Designing a Minibinder for a Pyridoxamine 5'-Phosphate Oxidase Family Protein

Target sequence: MDVSEEAKRNLRGVPMNESERDAFLREQGQGVLSLASDNDAYALPVSFGYDGGDLYFILLRFGEDSTKLDYAASTETATFSTFEYDDEHHWRSVNVRGSIERVPDDETDDVDDIMFDNAEFASLYPHGEPITDHPRYRLIPEETTGQKGQGHE

Starting binder, 64 residues: LSPPEYYLILLELARLGRHGTPGILQRMADVRRLFIRRAEAGDEPAEHYIGQLDKIIAKARAAQ

Co-folded model of the target and the binder:
């Protein structure tokens, strides 16, 4: 094997197993939620909750703005992505793909408990805009993938 | 306070508790007293959020 082929191998990530993906999701408290409507992508940074199964989000409504809520309602398949990068050998990335749905009102206390264990930031909101709703959403995973740098153990 | 405002206060306290922020148990106690005063003044959501705060306090104490 020449030096060029060894260098290429050293730059490639390795797949995470289920336990590693689970641990990473429990450590992370933020990522990007990607929604879609009629081939129109809408992505936003979010804090999230994770209980070992589903992912949970709180999508704040400001004033009468319902844009993110409309996308959440019309999205057939959403993706959640979270990653960290220290250097070329020490990084982790997880993607979760699945359906997204509003959590019923009688289940919101359980979701809030999960969020309190995991979420990393309160949402920023515009000066002078009231927060008029905070519906809870869950992403039900259909496919979870994870990769890490070769130095990450 | 509105329900989402109570929720955001609790989210920040929970985060600070998980990060081991110095003085966080005292800060949680101070917020608990404020929530009690709001409940006594008739702010209906306050009682529910006192219950949620008590769970957060318990987790923060267990982590010490």
């Amino acid at each position: 094997m020449d030096v060029s082929e060894e260098a290429k191998r050293n730059l490639r990530g390795v797949p995470m197993n289920e336990s590693e993906r689970d641990a990473f999701l429990r450590e992370q408290g933020q990522g990007v939620l990607s929604l879609a409507s009629d081939n129109d992508a809408y992505a936003l940074p979010v804090s999230f909750g994770y209980d070992g199964g589903d992912l949970y989000f709180i999508l704040l409504r400001f004033g009468e703005d319902s844009t993110k809520l409309d996308y959440a309602a019309s999205t057939e398949t959403a993706t959640f992505s979270t990653f960290e990068y220290d250097d070329e050998h020490h990084w982790r990335s997880v993607n979760v793909r699945g359906s997204i749905e509003r959590v019923p009102d009688d289940e919101t206390d359980d979701v809030d408990d999960i969020m309190f264990d995991n979420a990393e930031f309160a949402s920023l909101y515009p000066h002078g805009e009231p927060i008029t709703d905070h519906p809870r959403y869950r992403l039900i995973p259909e496919e979870t993938t994870g990769q890490k740098g070769q130095g990450h153990e | 306070l509105s329900p989402p405002e109570y929720y955001l206060i609790l989210l920040e306290l929970a985060r600070l508790g998980r990060h081991g922020t110095p003085g966080i148990l005292q800060r949680m106690a101070d917020v608990r007293r404020l929530f009690i005063r709001r409940a006594e003044a008739g702010d209906e959501p306050a009682e529910h959020y006192i219950g949620q705060l008590d769970k957060i306090i318990a987790k923060a104490r267990a982590a010490q």

The site on this oxidase family protein includes a helical stretch from Asp109 to Asn118, the loop that follows, and nearby Ile58, Leu60, Ile131 and His134. The binder meets it with its first and third helices. All structures and binding changes here are computed, and none has been checked by measurement. Every mutation is made in the binder, and each variant is compared with the current lead, initially the starting design.

1. Is the variant with tyrosine 7 to threonine, leucine 10 to threonine, alanine 14 to arginine and glutamine 52 to glycine a stronger binder? Result: No, it is predicted to be weaker. Thr7 hydrogen-bonds to target His134 but gives up the tyrosine's packing against Ile58, Asp112 and Phe116. Thr10 still touches target Phe116, Gly52 hardly does, and Arg14 adds a salt bridge to target Asp117. Lost packing may outweigh the new polar contacts, though no single mutation can be blamed.

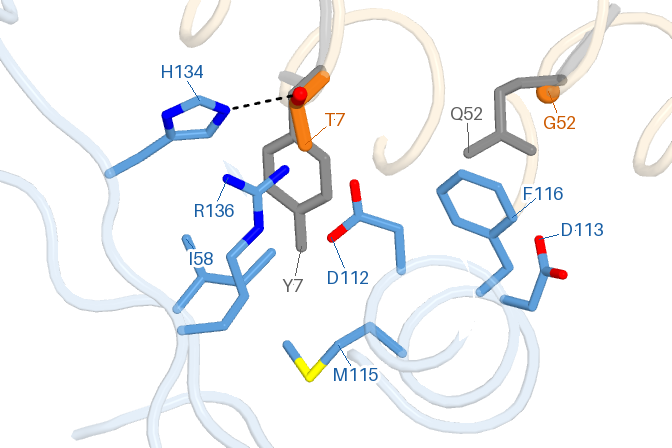
Tyrosine 7 to threonine and glutamine 52 to glycine near target Ile58, Asp112, Phe116 and His134, with old side chains gray, new ones orange and target residues blue. In every panel, a dashed line is a polar contact in that particular model; some don't hold up in repeat predictions, and the text doesn't count them.

2. Would tyrosine 7 to valine with leucine 10 to tryptophan disrupt binding? Result: Yes, severely, the prediction says. Both original binder residues rest on target Phe116, and the variant cannot be placed reliably. Shrinking one side chain while enlarging its neighbor may spoil the fit.

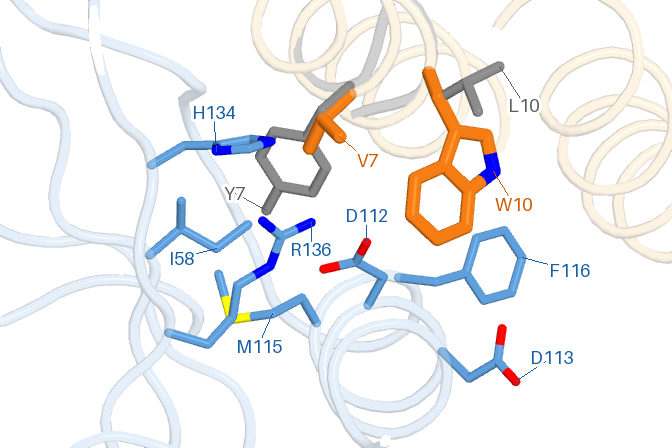
Tyrosine 7 to valine and leucine 10 to tryptophan, with target Ile58, Phe116 and His134.

3. Does alanine 14 to tryptophan with arginine 18 to isoleucine give the target a stronger partner? Result: No, a far weaker one is predicted. No dependable binding position emerges. In the lead, Ala14 lies against target Phe116, while Arg18 hydrogen-bonds to the target backbone from Phe116 to Ala119 and pairs with Glu120. An isoleucine side chain can make none of those bonds.

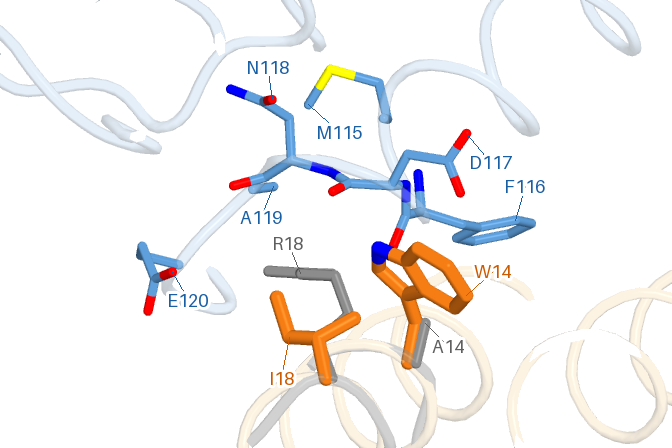
Arginine 18 to isoleucine and alanine 14 to tryptophan, laid onto the earlier pose beside target Phe116 through Glu120.

4. Does the binder bind better with arginine 15 to tyrosine and glutamine 52 to tyrosine? Result: No, worse in the model. Tyr15 keeps the arginine's contact with target Glu120. Tyr52 hydrogen-bonds to target Asp109 and packs against Asp112, Asp113 and Phe116, which the glutamine only grazed. However, binder Arg18 and His19 lose hydrogen bonds to target Asn118 and Glu120 respectively, which may offset the gains.

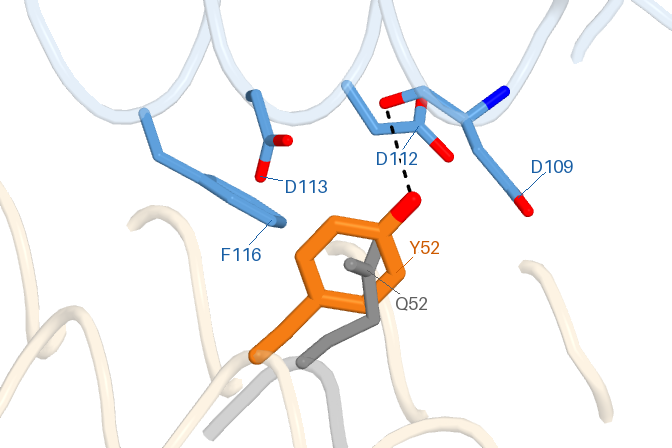
Glutamine 52 to tyrosine beside target Asp109, Asp112, Asp113 and Phe116.

5. Is the variant with leucine 8 to tyrosine and arginine 37 to glutamate a stronger binder? Result: Yes, it is predicted to be stronger and becomes the current lead. Tyr8 retains contact with target Leu60 and Ala122, reaches Ile131 and hydrogen-bonds to His127. Position 37, on the binder's second helix, has no lasting target contact before or after. The wider reach of Tyr8 may help, but its effect is not isolated.

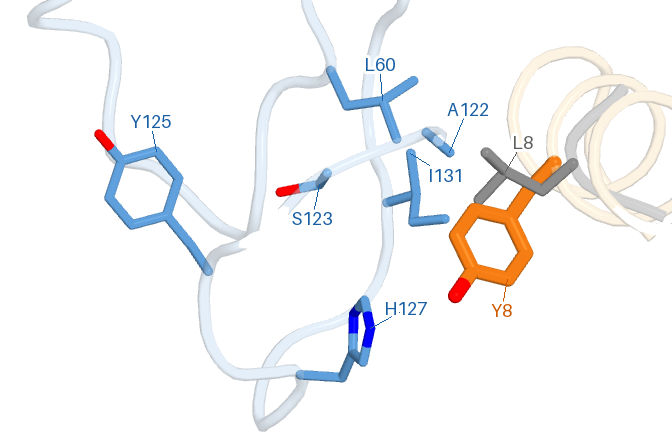
Leucine 8 to tyrosine among target Leu60, Ala122, His127 and Ile131.

6. Would tyrosine 7 to leucine disrupt binding? Result: No, it enhances predicted binding, and this variant becomes the current lead. Leu7 keeps the packing against target Ile58, Asp112 and Phe116 while letting go of Leu60 and His134. Contact is lost overall, so the gain is not readily explained. Perhaps leucine fits this largely nonpolar patch more comfortably than a hydroxyl-bearing ring.

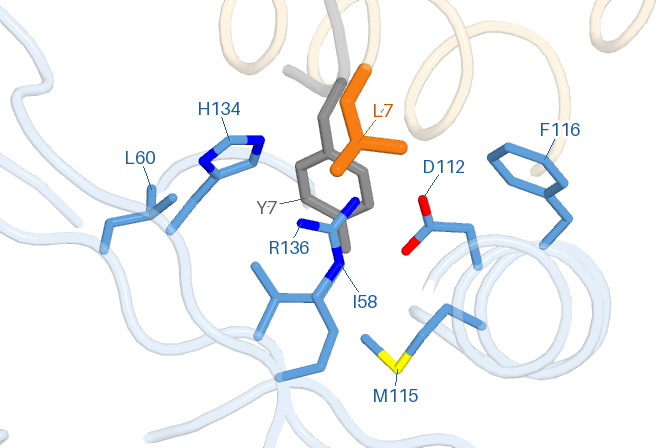
Tyrosine 7 to leucine among target Ile58, Leu60, Asp112, Phe116 and His134.

7. Does proline 4 to threonine give the target a stronger partner? Result: No, the model gives it a weaker one. Like proline, Thr4 touches target Ile131 and His134, and it adds a hydrogen bond to His134. The contacts do not account for the decline, but proline's rigidity may steady the start of the binder's first helix.

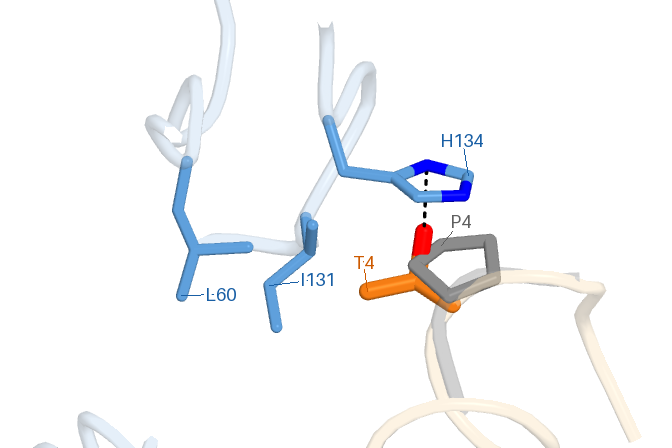
Proline 4 to threonine near target Ile131 and His134.

8. Does the binder bind better with leucine 10 to asparagine and alanine 14 to methionine? Result: No, predicted binding is much worse. Met14 still touches target Phe116, but polar Asn10 loses the leucine's contact with it, and binder Leu7 comes away from it too. Poorer nonpolar cover for that ring is a likely cause.

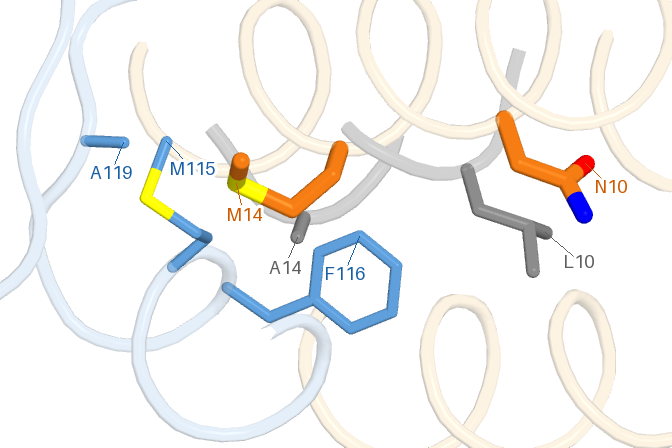
Alanine 14 to methionine and leucine 10 to asparagine beside target Met115, Phe116 and Ala119.

9. Is the variant with proline 4 to serine, leucine 11 to methionine, lysine 55 to asparagine and lysine 59 to histidine a stronger binder? Result: No, it is computed to be far weaker. Ser4 adds a hydrogen bond to target His134, and Met11 keeps target Met115 and Phe116 while reaching Ala119. On the binder's third helix, Lys55 and Lys59 formed salt bridges to target Asp113 and Asp117, and both bridges vanish. Removing positive charge opposite this acidic helix probably contributes.

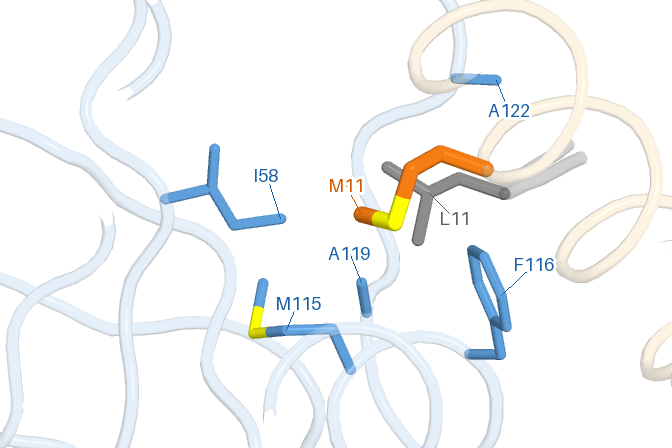
Leucine 11 to methionine near target Met115, Phe116 and Ala119.

10. Would alanine 14 to tryptophan with arginine 18 to lysine disrupt binding? Result: Yes, a large loss is predicted. Trp14 contacts target Phe116 and Phe121, but the binder shifts and its Leu7 leaves Phe116. Lys18 keeps the salt bridge to target Glu120 yet loses the backbone bonds to Phe116 and Asp117. Either mutation could be responsible.

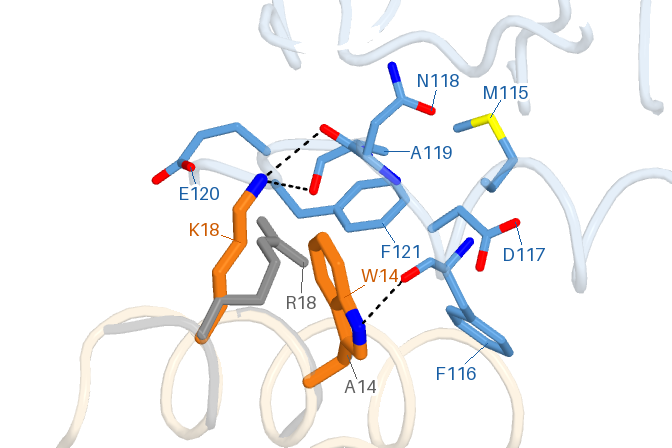
Arginine 18 to lysine and alanine 14 to tryptophan near target Phe116 through Phe121, with the old binder laid onto the new pose.

11. Does proline 4 to threonine with arginine 18 to serine give the target a stronger partner? Result: No, a much weaker one is expected. Ser18 only brushes target Glu120 and Phe121, apparently too short to make the arginine's bonds. Thr4 bonds to target His134 but leaves Ile131, and the binder changes position. The drop exceeds that for Thr4 alone, pointing to the missing arginine.

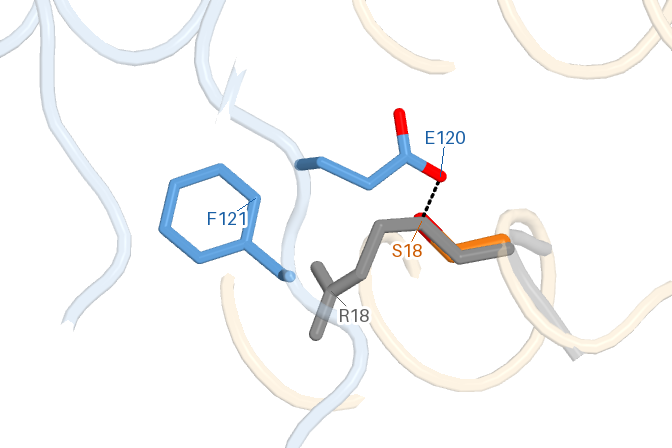
Arginine 18 to serine near target Glu120 and Phe121, with the old binder laid onto the new pose.

12. Does the binder bind better with arginine 18 to lysine alone? Result: No, far worse in the prediction. Lys18 keeps backbone bonds to target Asp117 and Asn118, but loses those to Phe116 and Ala119 and the Glu120 salt bridge. Positive charge alone appears insufficient. Arginine's broad guanidinium group can bond to several backbone carbonyls at once, which probably suits the end of this target helix.

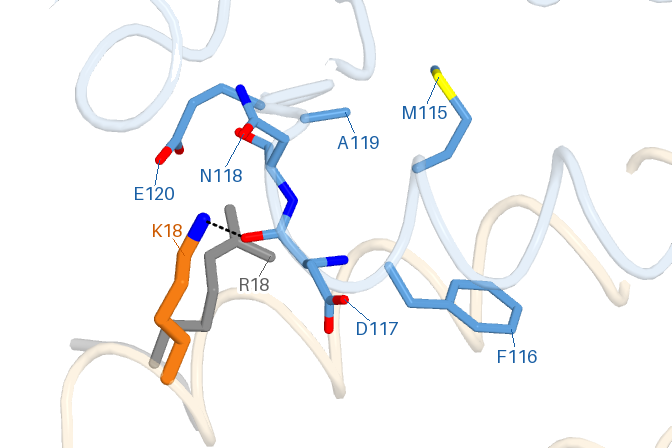
Arginine 18 to lysine beside target Phe116 through Glu120.

13. Is the proline 4 to serine variant a stronger binder? Result: No, it is modelled as weaker. Ser4 keeps contact with target Ile131 and His134 and gains a hydrogen bond to His134, as threonine did. Again, that bond seems not to make up for losing proline's rigid, nonpolar ring.

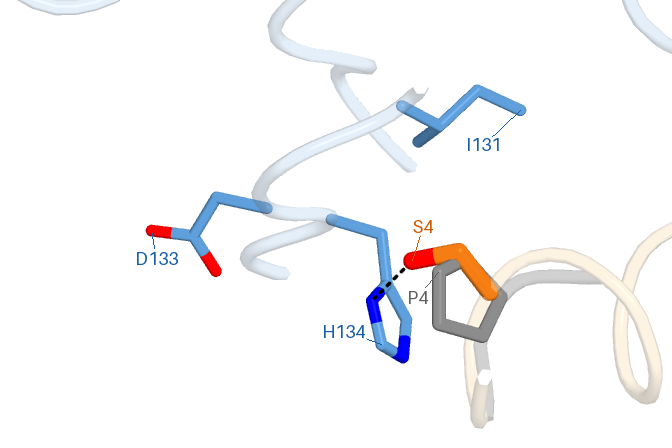
Proline 4 to serine near target Ile131, Asp133 and His134.

14. Would tyrosine 8 to leucine, glutamate 12 to aspartate, tyrosine 49 to histidine and glycine 51 to asparagine disrupt binding? Result: No, predicted binding improves, making this the current lead. In the preceding lead, Tyr8 touches target Ala122 and Ser123; Leu8 adds Leu60 and Tyr125. Position 12 still only skims target Ala122, and positions 49 and 51 still make no lasting contact. Binder Gln52 gains a hydrogen bond to target Asp112, while Arg18 keeps its backbone bonds but loses its salt bridge. Credit cannot be assigned, but tyrosine at position 8 looks dispensable.

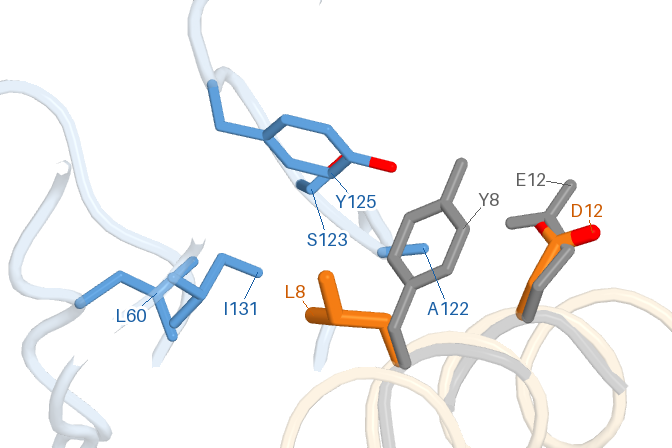
Tyrosine 8 to leucine and glutamate 12 to aspartate near target Leu60, Ala122, Ser123 and Tyr125.

15. Does leucine 11 to lysine with lysine 55 to leucine give the target a stronger partner? Result: No, a far weaker one is computed. The model finds no convincing complex. Lysine brings a charge to where Leu11 lay against target Met115, Phe116 and Ala122, and Leu55 cannot form the salt bridge to target Asp113. Both look chemically mismatched.

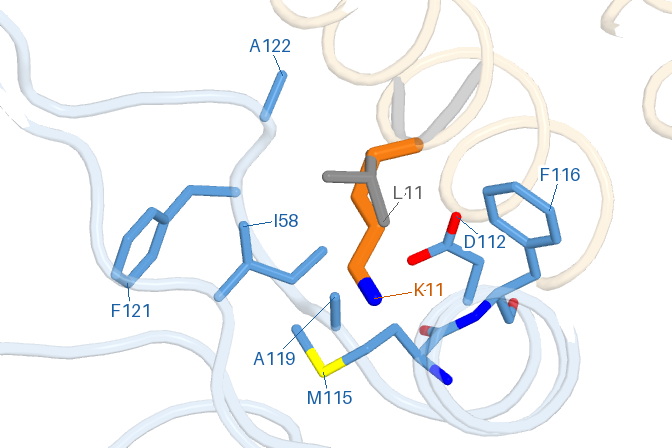
Leucine 11 to lysine, laid onto the earlier pose among target Met115, Phe116 and Ala122.

16. Does the binder bind better with leucine 8 to methionine and arginine 18 to glutamate? Result: No, it is predicted to bind much worse. Met8 keeps target Leu60 and Tyr125 but loses Ala122 and Ser123. Glu18 forfeits the arginine's backbone bonds and scarcely reaches target Ala119. Its negative charge probably sits badly near the target's carbonyls and acidic side chains.

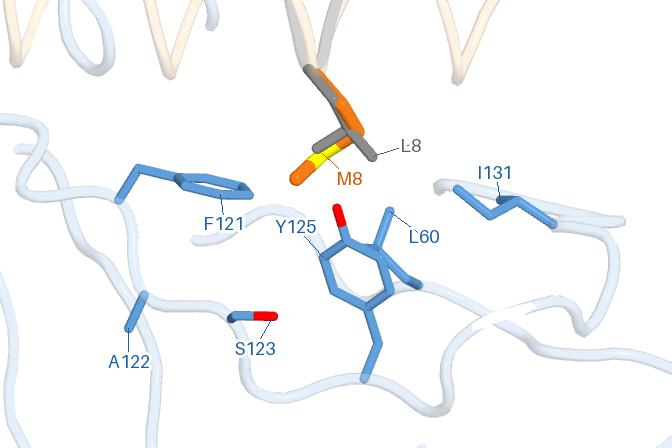
Leucine 8 to methionine near target Leu60, Ala122, Ser123 and Tyr125.

17. Is the arginine 15 to proline variant a stronger binder? Result: No, it is predicted to be about equivalent, and the current lead stays. Pro15 still packs against target Glu120 but loses the arginine's hydrogen bond to its backbone. Binder Arg18 regains its salt bridge to that glutamate, which may compensate.

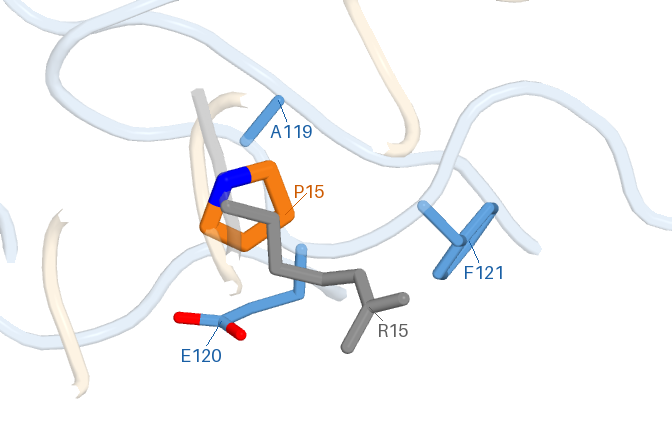
Arginine 15 to proline beside target Ala119, Glu120 and Phe121.

The best design is variant 14, predicted with a confident interface to bind far better than the start. It carries tyrosine 7 to leucine, glutamate 12 to aspartate, arginine 37 to glutamate, tyrosine 49 to histidine and glycine 51 to asparagine, with position 8 back at leucine.

Final binder: LSPPEYLLILLDLARLGRHGTPGILQRMADVRRLFIERAEAGDEPAEHHINQLDKIIAKARAAQ

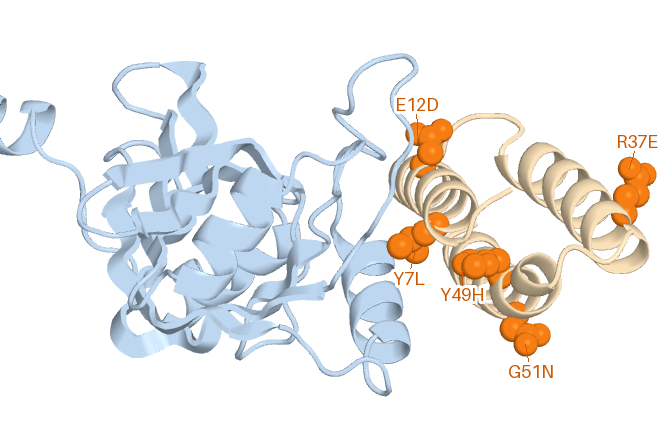
The whole final complex, with the target pale blue, the binder pale orange and side chains that differ from the start as orange spheres.

For this target, the predictions favor a nonpolar binder surface around target Phe116, made from Leu7, Leu10, Leu11, Ala14 and Ile56, with Leu8 against the neighboring loops. They prefer proline at binder position 4 and strongly favor arginine at 18, bonded to the target backbone. The favored design also meets the target's acidic helix with His48, Gln52, Lys55 and Lys59, and target Glu120 with His19. Position 15 appears more tolerant.

The predictions argue against replacing binder Arg18, even with lysine, or swapping Pro4 for a small polar residue. On evidence from combined mutations only, they also discourage small side chains at 7, polar or charged ones at 10 and 11, bulk at 14, and removing the lysines at 55 and 59.